Client: The target is an EthD domain-containing protein from Nocardioides: MFTVTFVLHEKSGSDRSEALQYWRTTHADVVRRVPGVAHYVQQHALGAPEGEPPFLGVASLSFADEAAFGVAAGSEEFAAAVADVANFADADRLPTAFTEDVVIVG

The starting nanobody is: QVQLVESGGGLVQAGGSLRLSCGASGTISSFYFIGWYRQASGKQRELVASISFYGFLYYADSVKGRFTISRDNAKNTVYLQMNSLKPEDTAVYYCKALEISEGGIAFYWGQGTQVTVSS

Modelled complex:
């Protein structure tokens, strides 16, 4: 699997509950259109040990291999999915990395 | 702000060679993915070759063995060496880069360079 992982942050002045709802509903539908997605997982931050959670959540978008990601990266659907982040999260604070899953306990 | 500029296209006879260059105004070593795409008249844009941050190389089946992608970070340039060209390779060739920064993810496209292979 070839995975791209995003750390999403709250948009200043936005309602966290509404952002999470948009993310799991409207944004999820946008991501479903991206060609070649093998897995898409959203991790919603439920809280933090102290104070506010340091992020809104984490998204992982996985492809069968890097070639499949290359096709998606060239698509308008992937560009639209990235652009849609601004509707529910801080698009200027979107740390991103390519990751692989190392499953220790299944 | 990164700008990508393709060069090296032109008219060539079948069996010939061309080398395309994709130059960047920013630091190319910060790109996680750079790919060459082509679009023939009336066709959808297709990925031809790519190189990742980790050095993974991809080639479409139609170009394997004939095309080679490489990256020269010192010259801030990605190359596509195209050998044994066929009329079917006629297309506008674009480079695309994916940049990841503290501000997020950005996509950059070049404006394209025409490659025409005559029979």
């Amino acid at each position: 699997m070839f995975t791209v992982t995003f750390v999403l942050h709250e948009k200043s002045g936005s309602d966290r509950s509404e952002a999470l709802q948009y993310w799991r509903t409207t944004h999820a539908d946008v991501v479903r259109r991206v060609p070649g997605v093998a897995h898409y997982v959203q991790q919603h931050a439920l809280g933090a040990p102290e104070g506010e959670p340091p992020f809104l959540g984490v998204a992982s978008l996985s492809f069968a291999d890097e070639a499949a990601f290359g096709v998606a990266a060239g698509s308008e659907e992937f560009a639209a999915a990235v652009a849609d982040v601004a509707n529910f999260a801080d698009a200027d604070r979107l740390p991103t990395a390519f990751t692989e899953d190392v499953v220790i306990v299944g | 702000q990164v700008q990508l500029v393709e060069s090296g296209g032109g008219l060539v006879q079948a069996g010939g060679s061309l080398r395309l260059s994709c130059g960047a105004s920013g630091t190319i070593s910060s790109f996680y993915f750079i790919g060459w795409y082509r679009q023939a008249s009336g066709k959808q844009r297709e990925l031809v070759a790519s190189i990742s941050f980790y050095g993974f190389l991809y080639y479409a089946d139609s170009v394997k063995g004939r095309f080679t992608i490489s990256r020269d970070n010192a010259k801030n340039t990605v190359y596509l060496q195209m050998n044994s060209l066929k009329p079917e390779d006629t297309a506008v060739y674009y480079c695309k880069a994916l940049e990841i920064s503290e501000g997020g993810i950005a996509f950059y496209w070049g404006q394209g360079t025409q490659v025409t292979v005559s029979s």

Consultant: All structures and outcomes here come from computational prediction, not from measurement.

Client: Numbering sequentially along each chain, the first candidate swaps binder Leu98 to Ala and Glu102 to Pro, both in CDR3. Leu98 rests on target Phe69, while Glu102 grazes the target loop at Asp92, Arg93 and Leu94. What happens?

Consultant: Predicted binding is weaker, so the starting sequence remains the working design. No reliable pose emerges. Alanine may give up hydrophobic packing, or proline may distort CDR3.

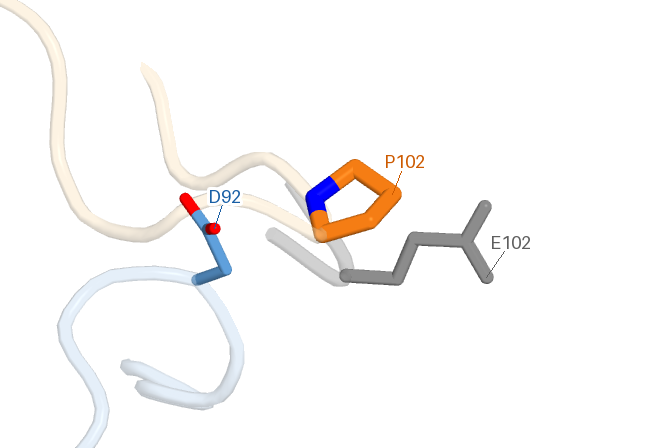
Glu102 to Pro near target Asp92, overlaid on the earlier pose, with the old side chain gray, the new one orange and target residues blue. Throughout, dashed lines are the polar contacts of just the one model drawn; the text goes by what most predictions agree on, which may be fewer bonds.

Client: What about Phe56 to Lys in CDR2 with Ile105 to Lys in CDR3? Phe56 lies against target Glu66, and Ile105 against target Phe6 and Val82.

Consultant: The pair is inferior by the score and is dropped. Its placement is uncertain, but burying a lysine charge among hydrophobic side chains at position 105 is a plausible cost.

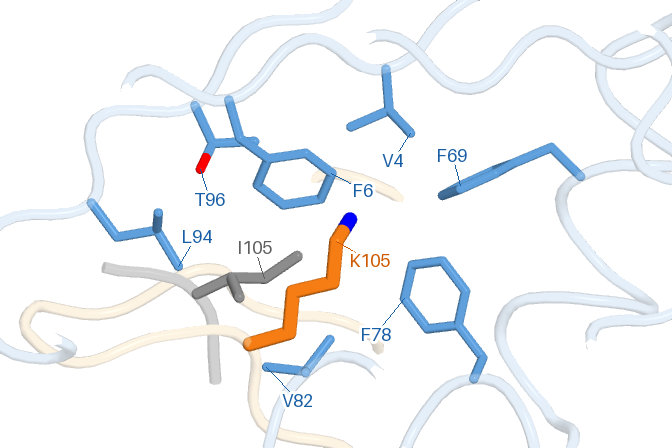
Ile105 to Lys among target residues including Phe6, Phe78, Val82 and Leu94.

Client: And Glu102 to Ser alone, where the binder skims the target's Asp92 to Leu94 stretch?

Consultant: Predicted binding is essentially unchanged, and the swap is not kept. Serine only brushes target Leu94 and Pro95, suggesting that this side chain contributes little.

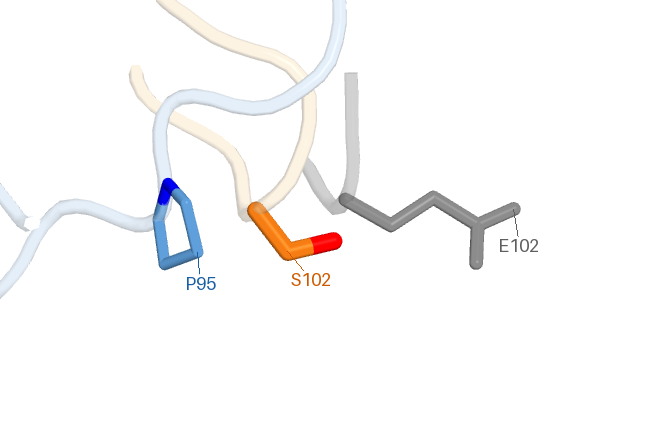
Glu102 to Ser beside target Pro95.

Client: Next come Tyr54 to Arg in CDR2, with Ile100 to Phe and Gly104 to Arg in CDR3. Tyr54 grazes target Phe98, Ile100 sits on target Thr96 and Phe98, and Gly104 lightly touches target Ala91, Asp92 and Leu94.

Consultant: Together they are predicted to boost binding, and all three enter the working design. Arg104 forms a salt bridge with target Asp92, Phe100 covers the same strand residues as isoleucine did, and Arg54 has no stable partner in this pose. Binder Gly103 also gains a backbone hydrogen bond to target Leu94. Charge pairing and a broader hydrophobic face may both help, though the credit cannot be divided.

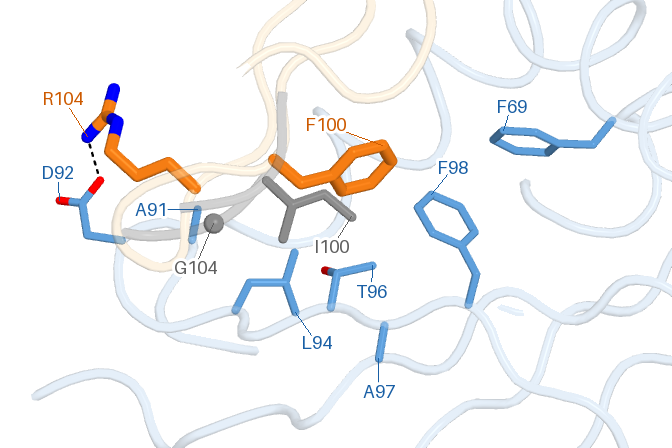
Ile100 to Phe and Gly104 to Arg, with target residues including Asp92, Leu94, Thr96 and Phe98.

Client: With Phe100 now on target Thr96 and Phe98, what does Phe100 to Tyr do?

Consultant: It is predicted to diminish binding, so phenylalanine stays. Tyrosine contacts target Pro95 and Thr96 but leaves Phe98. The added hydroxyl probably suits this hydrophobic spot poorly and redirects the ring.

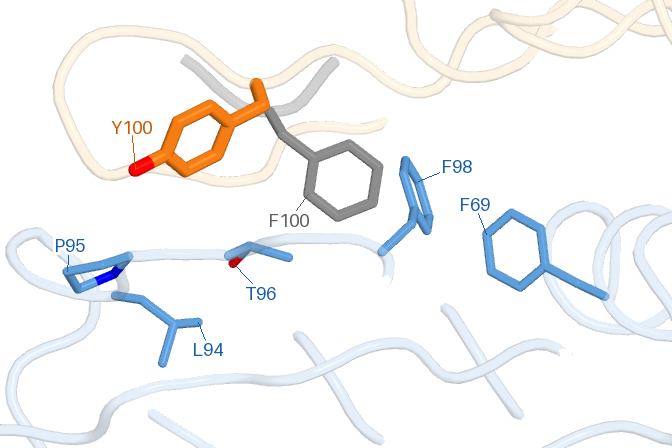
Phe100 to Tyr, with target Phe69, Leu94, Pro95, Thr96 and Phe98.

Client: Consider Tyr32 to Thr in CDR1, Tyr58 to Trp in CDR2, and Ile105 to Phe. On the target, Tyr32 touches Phe98, Tyr58 touches Ala67, and Ile105 touches Phe6, Val82 and Leu94.

Consultant: Predicted binding is much weaker, and none is kept. Without a dependable pose, I can only suggest that threonine loses aromatic packing or that the larger rings crowd their sites.

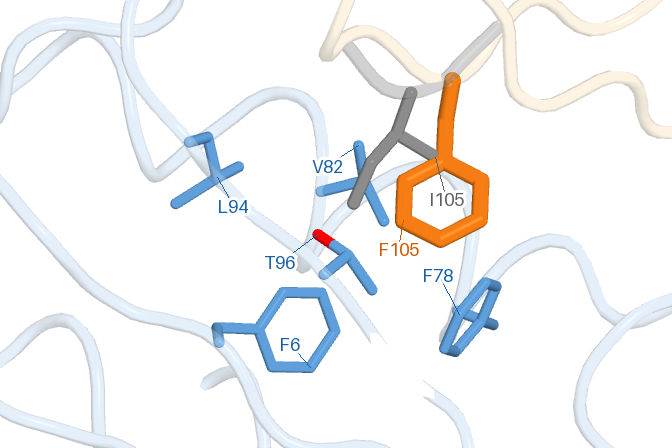
Ile105 to Phe, with target Phe6, Phe78, Val82, Leu94 and Thr96.

Client: How about Phe33 to Leu in CDR1 and Ser101 to Thr in CDR3? Phe33 leans on target Phe69, and Ser101 has no consistent contact.

Consultant: This candidate is superior by the score and becomes the working design. Leu33 settles against Gly70 and Ala73 on the target helix, while binder Phe100 now reaches target Phe69. Thr101 still has no regular partner. The smaller leucine may fit the helix and leave room for Phe100, although an effect of threonine on the loop remains possible.

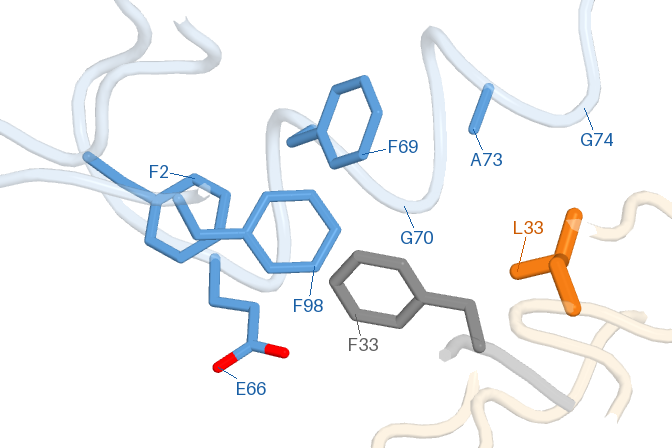
Phe33 to Leu, with target residues including Phe69, Gly70 and Ala73.

Client: Then Gly55 to Asp in CDR2, with Phe100 to Ile? Gly55 makes no lasting contact, while Phe100 meets target Phe69, Thr96 and Phe98.

Consultant: These swaps are predicted to diminish binding sharply and are discarded. Ile100 keeps target Thr96 and Phe98 but misses Phe69, and Asp55 finds no partner. The lost aromatic contact is a likely cause, though replacing glycine could also strain CDR2.

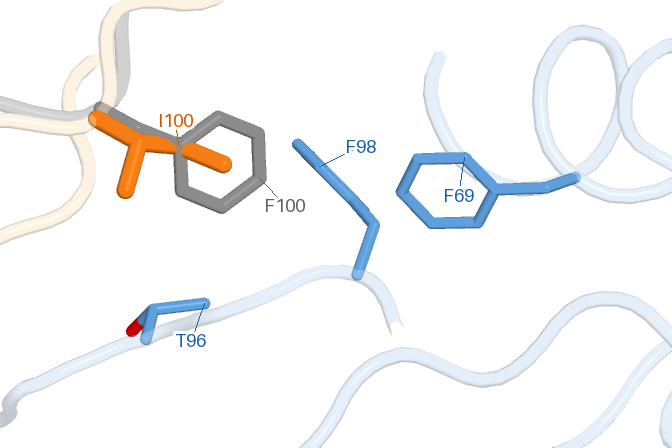
Phe100 to Ile, with target Phe69, Thr96 and Phe98.

Client: What follows from Leu33 to Phe, Tyr58 to Trp and Arg104 to Glu? Their current target partners are Gly70 and Ala73 for Leu33, Val71 for Tyr58, and Asp92 for Arg104.

Consultant: The result is far inferior by the score, so the working design stands. No trustworthy pose is available. Glutamate would be expected to repel target Asp92, and either bulkier ring might fit the helix less well.

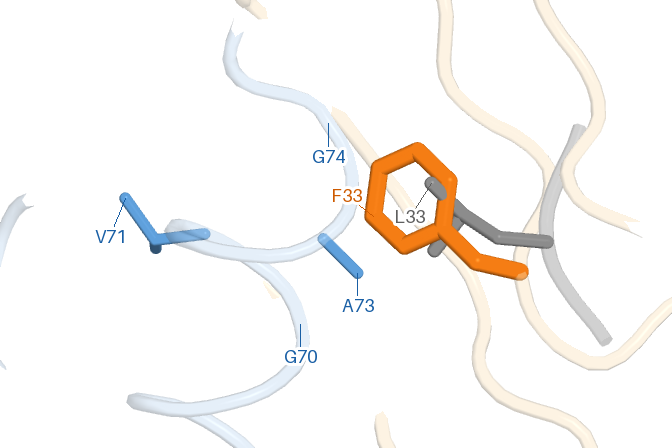
Leu33 to Phe, with target Gly70, Val71, Ala73 and Gly74.

Client: Binder Gly103 shares a backbone hydrogen bond with target Leu94. What about Gly103 to Asp?

Consultant: By the score it is about level, and glycine stays. Aspartate keeps the same bond, presumably because it uses main-chain atoms and the loop can accommodate a small side chain.

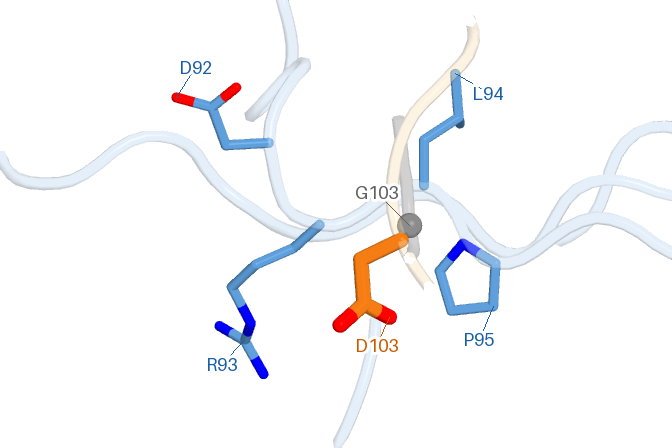
Gly103 to Asp, with target Asp92, Arg93, Leu94 and Pro95.

Client: Suppose Gly103 to Tyr, at that same backbone contact, comes with Tyr32 to Leu. Tyr32 now hydrogen-bonds to target Glu66 and lies against target Phe69 and Phe98.

Consultant: Binding is predicted to be much weaker, and neither swap is adopted. The pose is unresolved. Leucine cannot supply Tyr32's side-chain hydrogen bond or ring, and a tyrosine at 103 may be too bulky, so either could be responsible.

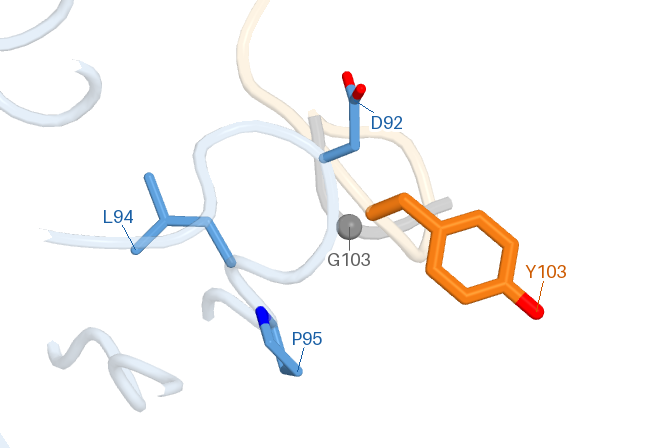
Gly103 to Tyr, with target Asp92, Leu94 and Pro95.

Client: Further along CDR3, binder Phe107 lies over target Phe78, Ala79 and Val82. What comes of Phe107 to Thr?

Consultant: This single swap is predicted to diminish binding severely, so Phe107 remains. Threonine keeps no regular contact with the target, and binder Ile105 slips off target Leu94. The short, polar side chain probably cannot cover this hydrophobic stretch of helix as the ring does.

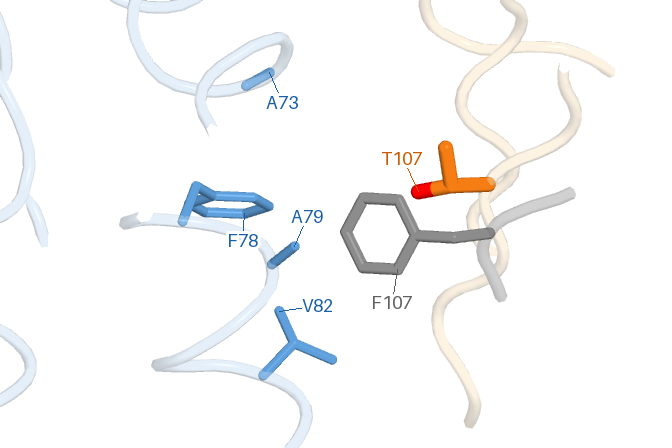
Phe107 to Thr, with target Ala73, Phe78, Ala79 and Val82.

Client: And Tyr32 to Ile with Arg54 to Asn? Tyr32 still engages target Glu66, Phe69 and Phe98, and in the working design Arg54 now makes a salt bridge with target Glu66.

Consultant: A large loss of predicted binding rules this pair out. There is no firm pose to inspect, but the swaps remove both polar partners of target Glu66 along with an aromatic ring, which could account for it.

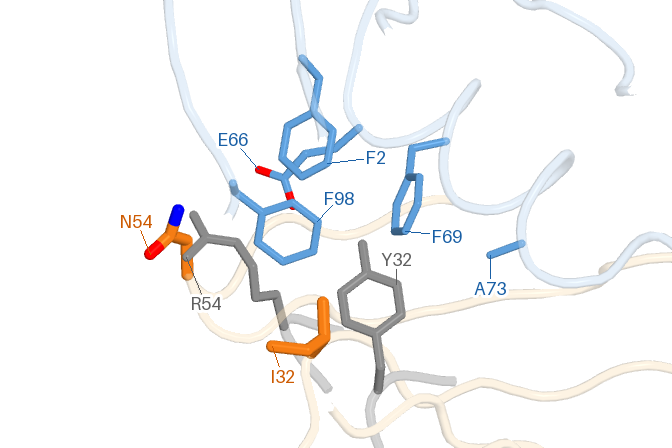
Tyr32 to Ile and Arg54 to Asn, with target Phe2, Glu66, Phe69, Ala73 and Phe98.

Client: Another candidate combines Leu33 to Trp, Phe56 to Asn and Phe100 to His. On the target, Leu33 contacts Gly70 and Ala73, Phe56 contacts Glu66, and Phe100 contacts Phe69, Thr96 and Phe98.

Consultant: It is markedly inferior by the score and is set aside. The binder shifts, with Trp33 spreading onto target Phe69 and Phe98, and His100 moving to target Pro95 and the Leu94 backbone. Asn56 hardly reaches target Glu66, and binder Tyr32 loses its hydrogen bond there. Tryptophan may displace its neighbours while the two polar replacements give up packing.

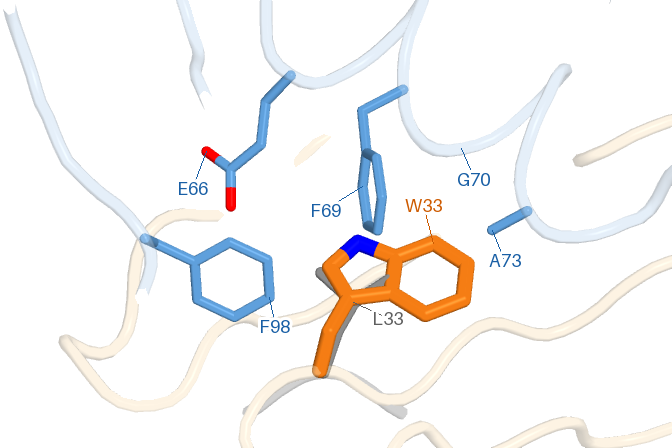
Leu33 to Trp, with the old binder overlaid on the new pose beside target Glu66, Phe69, Gly70, Ala73 and Phe98.

Client: What of Tyr58 to Ala with Phe100 to Tyr? Tyr58 rests on target Val71, and Phe100 on target Phe69, Thr96 and Phe98.

Consultant: Predicted binding falls steeply, so both are left behind. Ala58 touches target Ala67, while Tyr100 turns toward target Pro95 and hydrogen-bonds to the Leu94 backbone. Binder Tyr32 loses its hold on target Glu66 and Phe69. The new bond apparently cannot repay the lost contacts, and trimming Tyr58 may add to the cost.

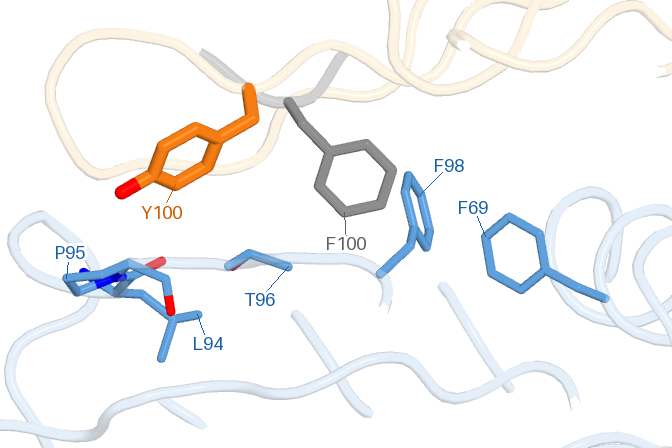
Phe100 to Tyr, with target Phe69, Leu94, Pro95, Thr96 and Phe98.

Client: Binder Ser52 in CDR2 has no persistent contact at this stage. How does Ser52 to Thr fare?

Consultant: Predicted binding is stronger, and Thr52 joins the working design. It only brushes target Gly70, so the contacts do not really explain the gain.

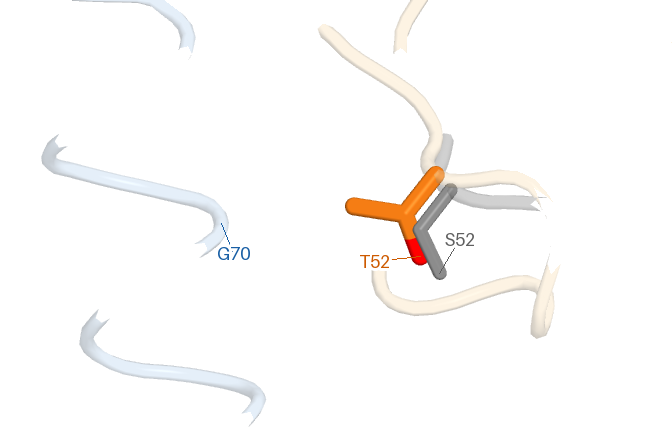
Ser52 to Thr near target Gly70.

Client: What does Phe100 to Ile do on its own, given the ring's contacts with target Phe69, Thr96 and Phe98?

Consultant: It is predicted to diminish binding greatly, and Phe100 is retained. Isoleucine again misses target Phe69. Binder Arg104 also loses its salt bridge to target Asp92, and binder Ile105 its contact with target Leu94. The ring seems both to span the gap from strand to helix and to position the rest of CDR3.

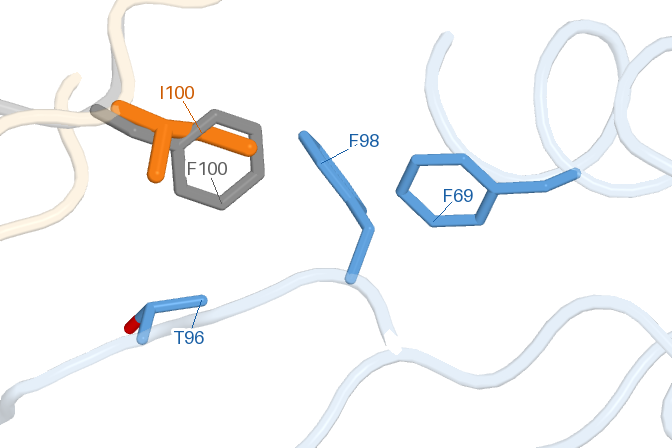
Phe100 to Ile beside target Phe69, Thr96 and Phe98.

Client: And Ile105 to Leu? Isoleucine nestles against target Phe6, Val82 and Leu94.

Consultant: The score makes it far inferior, so isoleucine stays. Leucine keeps target Phe6 and Val82 but trades Leu94 for Phe78, and binder Phe100 loses target Phe69. The two side chains are equal in size, so branching probably matters here as well as hydrophobicity.

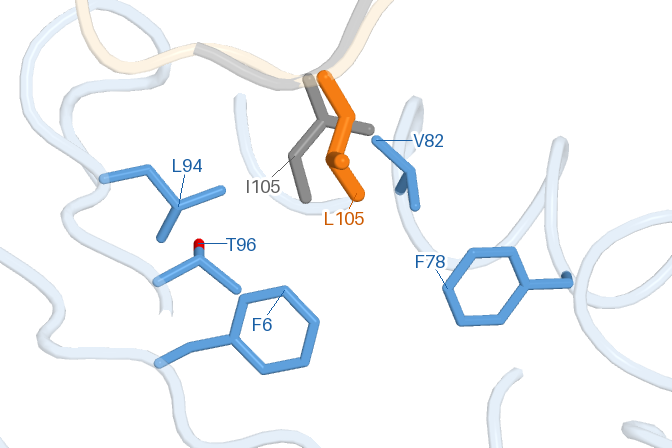
Ile105 to Leu, with target Phe6, Phe78, Val82, Leu94 and Thr96.

Client: Which design comes out best overall?

Consultant: The one carrying Phe33 to Leu, Ser52 to Thr, Tyr54 to Arg, Ile100 to Phe, Ser101 to Thr and Gly104 to Arg. Its predicted binding is far stronger than the start's, and its interface is modelled with confidence.

Its sequence is: QVQLVESGGGLVQAGGSLRLSCGASGTISSFYLIGWYRQASGKQRELVASITFRGFLYYADSVKGRFTISRDNAKNTVYLQMNSLKPEDTAVYYCKALEFTEGRIAFYWGQGTQVTVSS

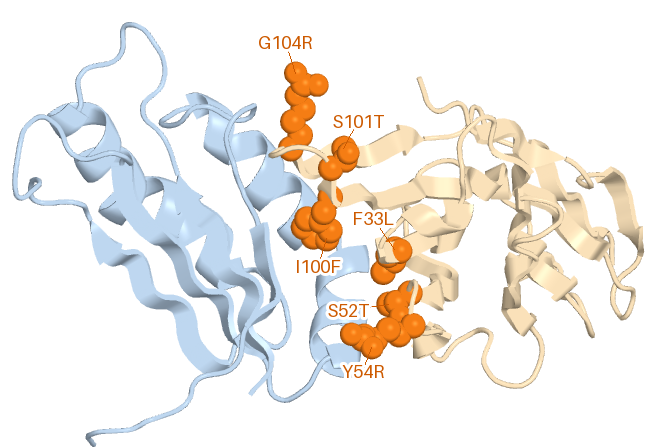
The whole final complex, with the target pale blue, the binder pale orange and side chains that differ from the start as orange spheres.

Client: What does this target want from a binder?

Consultant: The predictions favor a precisely shaped hydrophobic CDR3. That means Phe100 across target Phe69, Thr96 and Phe98, Ile105 against target Phe6, Val82 and Leu94, and Phe107 on target Phe78, Ala79 and Val82. On the target helix around Gly70, they favor a moderate side chain such as Leu33, with Thr52 nearby.

Around that core, the preferred design pairs target Glu66 with binder Tyr32 and Arg54, target Asp92 with binder Arg104, and the target Leu94 backbone with binder position 103. The evidence for positions 32, 33, 54 and 104 comes only from combined swaps.

The predictions argue most directly against isoleucine or tyrosine at 100, leucine at 105, and a small polar residue like threonine at 107. More tentatively, they discourage losing the ring at 32, adding bulk at 33, placing an acid at 104 or burying a charge at 105.